Substitutions in a nanobody against a DinB family protein

A tryptophan, lying in a helix just ahead of three histidines, marked the site on the target, a DinB family protein from Planctomycetota. All structures, and all verdicts on whether binding rose, fell or held, were computed rather than measured.

Target sequence: MSVSSTSIASIMLPEFDREMACTRKILEKVPADKLEWKANESLHTLGWNANHVAEIVGWTQFIIDEDVFNLAPVDGPAYETPSLSDPAKIIEAFDQNVSLARAALERTSDETMGEMWTMKAGEQTLMTITKGECLRTWVFNHTVHHRGILSVYLRMLGVADATAYG

Starting nanobody: ELQLVESGGGLVQAGGSLTVSCAASGDTIPLYDLGWSRQAPGKERELVAEIDVILKTNYADTVKGRFTISRDNAKNTLYLQMNSLKPEDTAMYYCAAEPFMDGDGAKHWGQGTQVTVSG

Predicted structure:
């Protein structure tokens, strides 16, 4: 009886560990007194961006363990990004999300990664993709994307060493 | 690439109504946050109304109760119904779209449609 020598999770886990460590470095640079700062009036606050970066990884176990996520269920509140007002609490939430996400990645299988996942708003289907593709796009890539935005905002605020890879 | 084309502008008398539309092409809109902004001569562009991917709306105070934003994802189109129009509503009206995933990314803008309210 032969077992596959390579799985999606075995490729993703080293990347996950590296990229979440890089993400934590950026979150550690968020100044507590600048959370309401905006680069301009049409953009989100620094605090929103920091909370968003911290929340994304928290979707991992939900994507693995559930088949449907409804952003605006008929009988419940619409989903909203957390609004923690203390950088230490944002990092604490990020660390908890990373721990839960890592555990989910360790227990998942290639079969699960091939299963479909659906995002809805009320009764409307917004997208349906495989769980593996959802993790790649909406967790891994999405984390790096928003971390990049956050790092630029930090440098605009004079945090010269806000770097993920250096 | 997503492209946006506004239509339906024109001349209308004060107290009248007008619907402007924004047709999207090159991509589909369900995963875009959408909005209308306007710019009067000599003034800065200002947000008029927005509607996100979960249909949550927000309106400028100056248009609340008079304007209604809506989206038809199946037709790839955004609408603005403008009622009880005032001369102060005279402006070039632009639609905008931002990919939901981009967050603070770049917006796609249309070229605008002129609305002129007389009287």
């Amino acid at each position: 009886m032969s077992v596959s020598s390579t799985s999606i999770a075995s490729i993703m886990l080293p990347e996950f560990d590296r990229e979440m460590a890089c993400t934590r470095k950026i979150l550690e640079k968020v100044p507590a007194d600048k959370l309401e700062w905006k680069a301009n009036e049409s953009l989100h606050t620094l605090g929103w961006n920091a909370n968003h970066v911290a929340e994304i990884v928290g979707w991992t176990q939900f994507i693995i363990d559930e088949d449907v996520f409804n952003l605006a269920p008929v009988d419940g509140p619409a989903y909203e990004t957390p609004s923690l007002s203390d950088p230490a609490k944002i990092i604490e939430a990020f660390d908890q999300n990373v721990s839960l996400a890592r555990a989910a990645l360790e227990r998942t299988s290639d079969e699960t990664m091939g299963e479909m996942w659906t995002m809805k708003a009320g009764e409307q289907t917004l997208m349906t993709i495989t769980k593996g593709e959802c993790l790649r796009t909406w967790v891994f890539n999405h984390t790096v994307h928003h971390r990049g935005i956050l790092s630029v905002y930090l440098r605009m605020l004079g945090v010269a060493d806000a770097t993920a890879y250096g | 690439e997503l492209q946006l084309v506004e239509s339906g502008g024109g001349l209308v008398q004060a107290g009248g109504s007008l619907t402007v539309s924004c047709a999207a092409s090159g991509d589909t809109i369900p995963l875009y946050d959408l909005g209308w902004s306007r710019q009067a001569p000599g003034k800065e562009r200002e947000l008029v109304a927005e509607i996100d991917v979960i249909l949550k709306t927000n309106y400028a105070d100056t248009v609340k109760g008079r304007f209604t934003i809506s989206r038809d994802n199946a037709k790839n189109t955004l609408y603005l119904q403008m009622n009880s129009l005032k001369p102060e509503d005279t402006a070039m009206y632009y639609c905008a779209a931002e990919p939901f995933m981009d967050g603070d990314g770049a917006k796609h803008w249309g070229q605008g449609t002129q609305v002129t309210v007389s009287g």

Numbering ran sequentially along each chain, without an antibody scheme. Initially, binder Leu31 in CDR1 and Ile54 in CDR2 rested on nonpolar target residues, while CDR3 reached target Trp138 and the histidines. Each design was made from the baseline, the best nanobody so far.

Under I54L+K56R+D104G, predicted binding was far worse, and the nanobody could not be placed reliably. Binder Ile54 had touched target Leu71, Ala72 and Ala121, while nearby Lys56 had no steady partner. In CDR3, Asp104 had hydrogen-bonded to target His44, Asn49 and Tyr153. Removing that side chain was a plausible cause, though it was not tested alone.

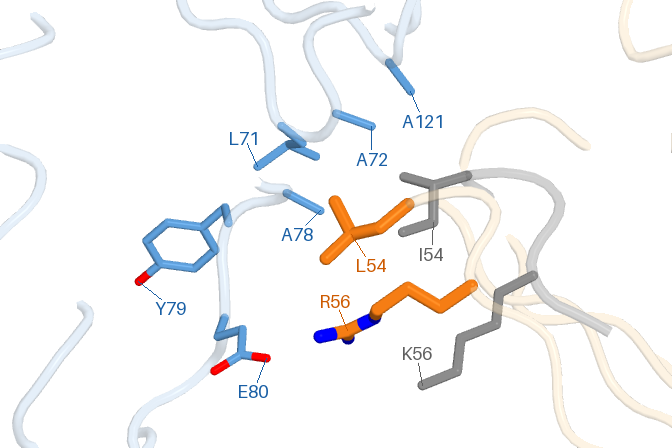
I54L and K56R near target Leu71, Ala72 and Glu80, with old side chains gray, new ones orange and target residues blue. Only one of the repeated predictions is pictured each time, with dashes for its possible hydrogen bonds; the discussion ignores those that don't recur across predictions.

The modelled interface after I54E+G103Y was plausibly far less stable, with no dependable structure. Glutamate brought charge to a nonpolar patch, and tyrosine added bulk where CDR3 Gly103 had only grazed target His146. Either could have been responsible.

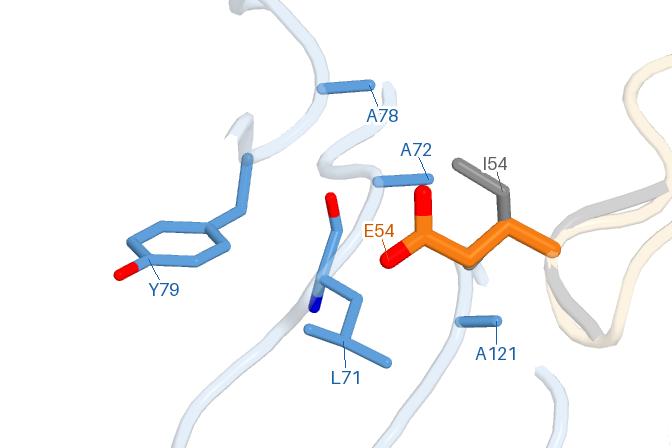
I54E, overlaid on the earlier pose, near target Leu71, Ala72 and Ala121.

In the computational screen, M101S+D102Y+D104S was predicted to weaken binding greatly, and no trustworthy complex emerged. Binder Met101 had lain against target Trp138 and His142, and the backbone of binder Asp102 had bonded to target His145. The serines probably sacrificed both methionine's packing and Asp104's polar network, but the three effects were inseparable.

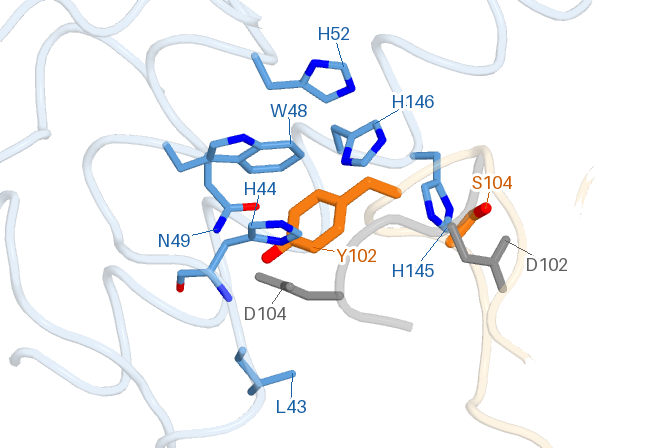
D104S and D102Y, overlaid on the earlier pose, near target His44, Asn49 and His145.

With I54L alone, predicted binding was essentially unaffected, and the baseline stayed. Leucine kept target Leu71 but lost Ala72 and Ala121, while binder Leu31 gained target Trp138. The patch apparently accepted either hydrophobic isomer, suggesting that the first design had suffered from its other substitutions.

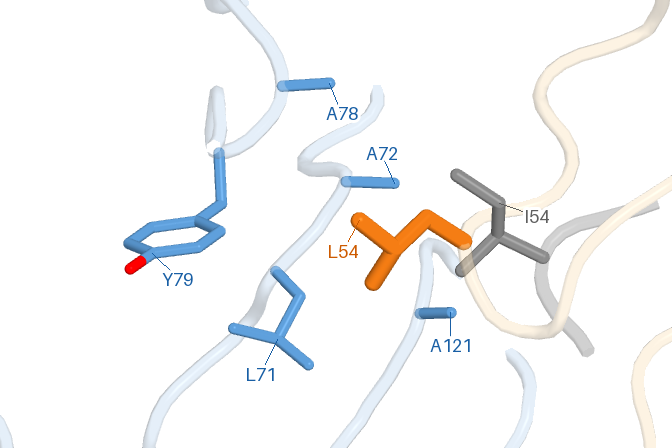
I54L beside target Leu71, Ala72 and Ala121.

After L31M+M101Y+D102I, the computed interface was plausibly less stable. Binder Met31 extended from target Met127 to Met119, Leu126 and Trp138. However, binder Tyr101 kept its packing without the backbone hydrogen bond to target His142, and binder Ile102 merely leaned on target His145 instead of bonding to it. The added packing may not have repaid those bonds.

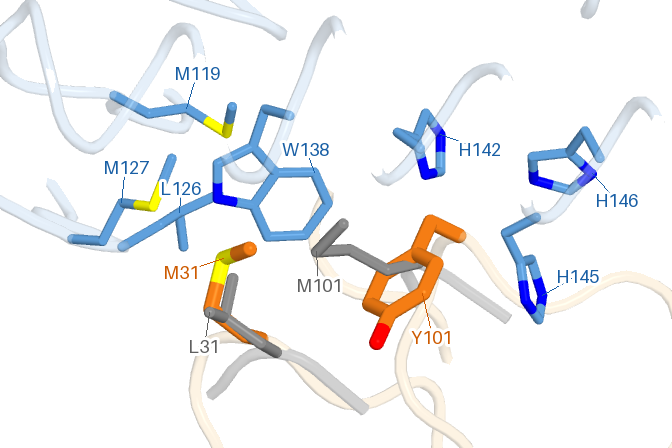
M101Y and L31M among target Met127, Trp138 and His142.

P30I+L31I+D102G was predicted to leave binding about unchanged and was not kept. Both CDR1 isoleucines met target Leu126, with Ile30 also reaching target Gln124. Binder Gly102 lost its backbone bond to target His145, which bonded to binder Asp104 instead. Gains and losses may have cancelled.

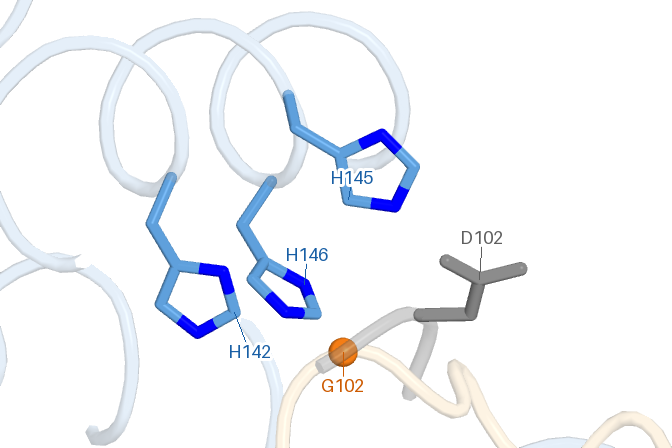
D102G near target His142, His145 and His146.

Under D33N+M101I+A106Y, predicted binding was better, and this design became the baseline. Position 33 in CDR1 had no steady contact before or after. Binder Ile101 packed against target Met127 and Trp138, keeping the backbone bond to His142 but not His146. In CDR3, Tyr106 formed a backbone-to-backbone hydrogen bond with target Ser42, which alanine had lacked. Binder Pro30, Glu98 and Phe100 also gained contacts, so no single substitution could take the credit.

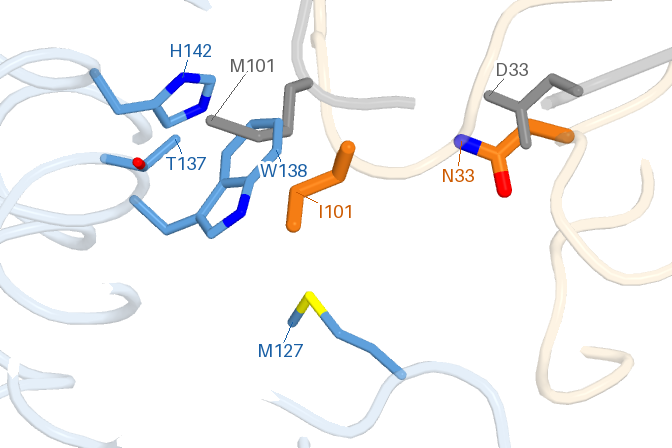
M101I and D33N, with target Met127, Trp138 and His142.

The modelled interface after D104T was plausibly less stable. In this baseline, binder Asp104 lay against target His145 and hydrogen-bonded to it, whereas threonine only brushed that area. A carboxylate is a good acceptor for histidine, and threonine's hydroxyl probably lacked the reach.

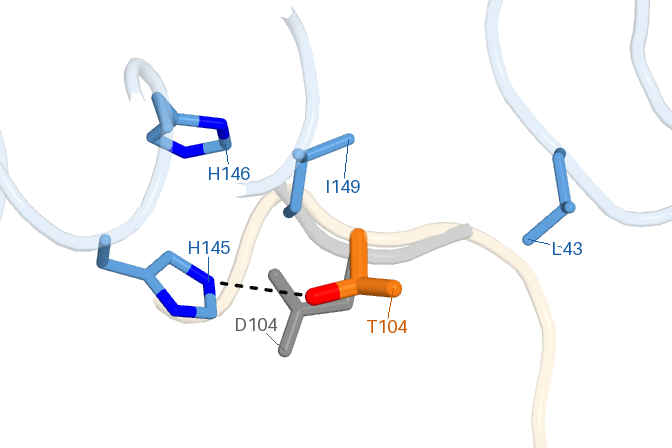
D104T near target Leu43, His145 and Ile149.

The screen predicted that D102S would strengthen binding, and it joined the baseline. Serine preserved the backbone bond that aspartate by then made to target His146, while binder Ile101 lost target Met127. These contacts did not explain the gain, although a smaller, neutral side chain may have been easier to accommodate.

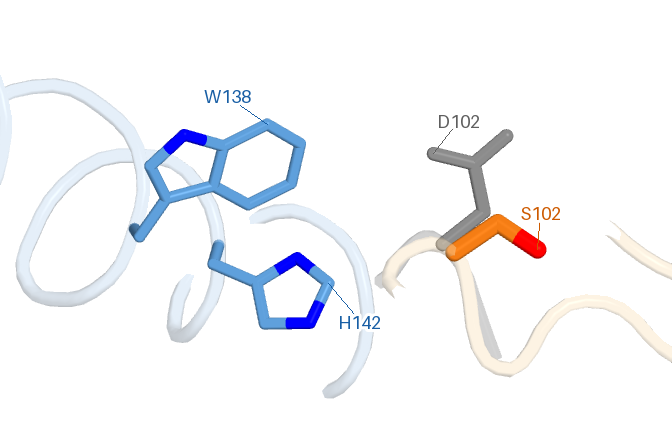
D102S near target Trp138 and His142.

Under K56N+D104H, expected binding was far worse, with no reliable placement. Binder Lys56 had by then formed a salt bridge with target Glu80, which neutral asparagine could not replace. Histidine removed the binder carboxylate facing target His145. Both losses plausibly mattered.

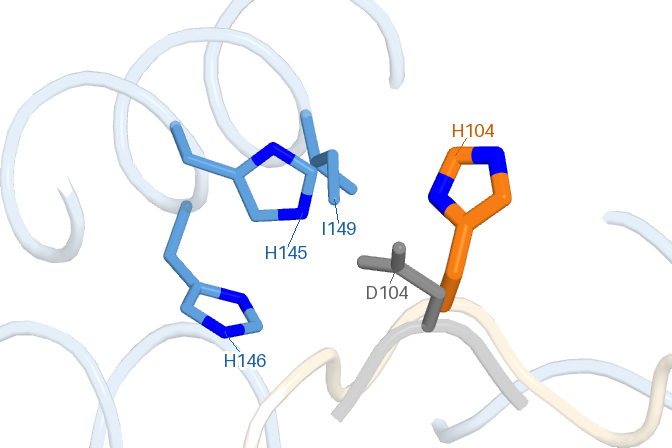
D104H near target His145, His146 and Ile149.

After G103F, the computed interface looked far less stable. Phenylalanine pressed against target Trp48 and His52, where glycine had made only glancing contacts. More contact was evidently no guarantee of improvement. As with the earlier tyrosine, the loop may have needed glycine's small size or backbone freedom.

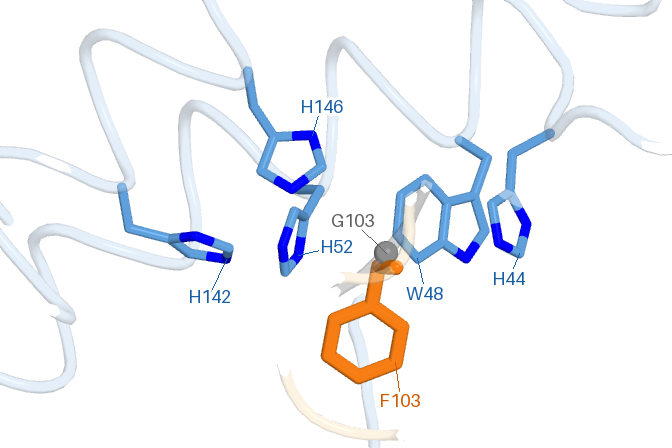
G103F among target His44, Trp48 and His52.

T28D+P99F was predicted to strengthen binding and was carried forward. Neither position 28 in CDR1 nor position 99 in CDR3 touched the target steadily, before or after, so contacts offered no explanation. Replacing a rigid proline might have let CDR3 settle differently, but that substitution was not isolated.

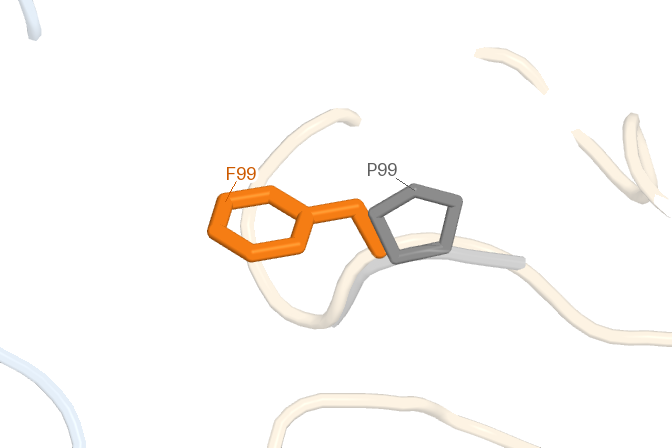
P99F, with no target residue close enough to draw.

With the reversion Y106A, predicted binding was far worse. The backbone bond to target Ser42 vanished, as did binder Glu98's bond to target His44 and binder Asp104's packing against target His145, though binder Phe99 gained target Trp138. Since alanine has the same backbone atoms, the tyrosine side chain probably helped hold the loop in position.

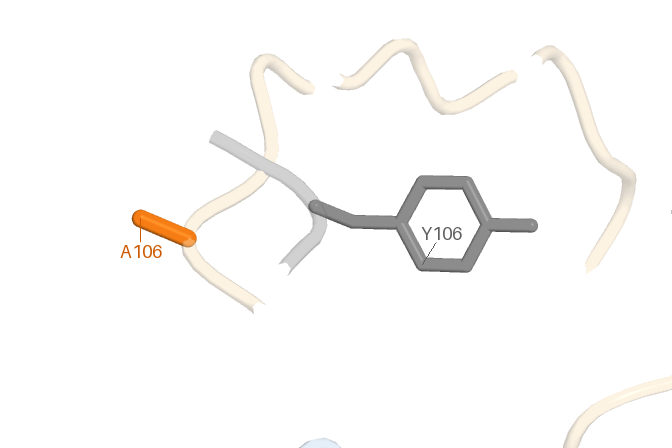
Y106A, with the old binder overlaid on the new pose and no target residue close enough to draw.

The modelled interface after F100L+Y106S was plausibly far less stable, and its geometry was uncertain. In CDR3, Phe100 had covered target Met119, Leu126 and Met127, a hydrophobic strand surface well suited to a broad ring. Leucine may have covered it less well, but losing binder Tyr106 could have sufficed.

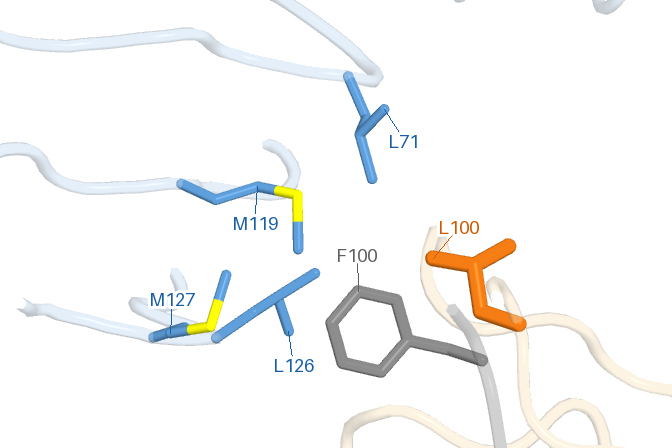
F100L beside target Met119, Leu126 and Met127.

L55G was predicted to leave binding about unchanged, and the baseline stood. Neither residue at this CDR2 position made steady target contact, which probably explained the tolerance.

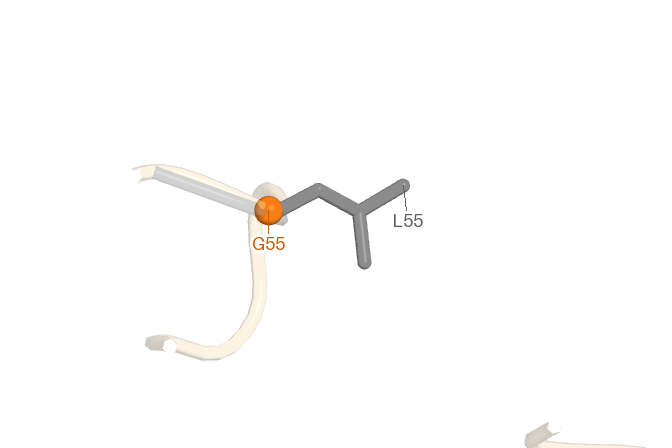
L55G, with no target residue close enough to draw.

The best design carried T28D+D33N+P99F+M101I+D102S+A106Y and was predicted to bind far better than the start, through a confidently modelled interface.

Final nanobody: ELQLVESGGGLVQAGGSLTVSCAASGDDIPLYNLGWSRQAPGKERELVAEIDVILKTNYADTVKGRFTISRDNAKNTLYLQMNSLKPEDTAMYYCAAEFFISGDGYKHWGQGTQVTVSG

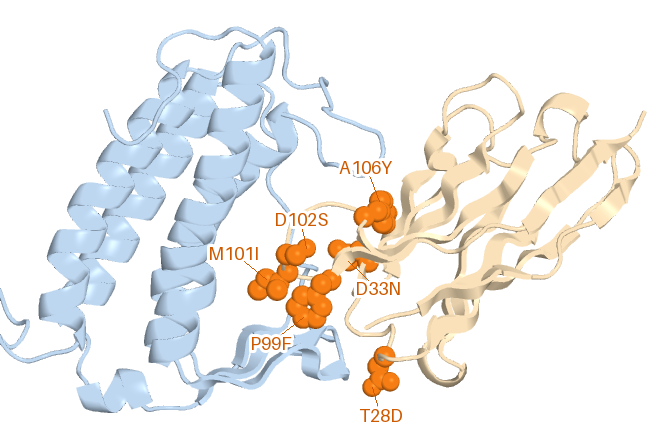
The final complex, with the target pale blue, the binder pale orange and side chains differing from the start as orange spheres.

Overall, the predictions favored an interface carried by CDR3. Aromatic Phe100 covered the target's hydrophobic strands, and aliphatic Ile101 met target Trp138. The target's histidines were matched by acidic Glu98 and Asp104 and by backbone bonds from Ile101 and small, neutral Ser102. Glycine was preferred at binder position 103 and tyrosine at 106. In support, binder Pro30, Leu31 and Val53 supplied nonpolar packing, position 54 accepted isoleucine or leucine, and positive Lys56 paired with target Glu80. The predictions disfavored a bulky ring at 103 and the loss of Asp104 or Tyr106. Charge at 54, a neutral residue at 56 and a smaller one at 100 also looked risky, though each was seen only alongside another substitution.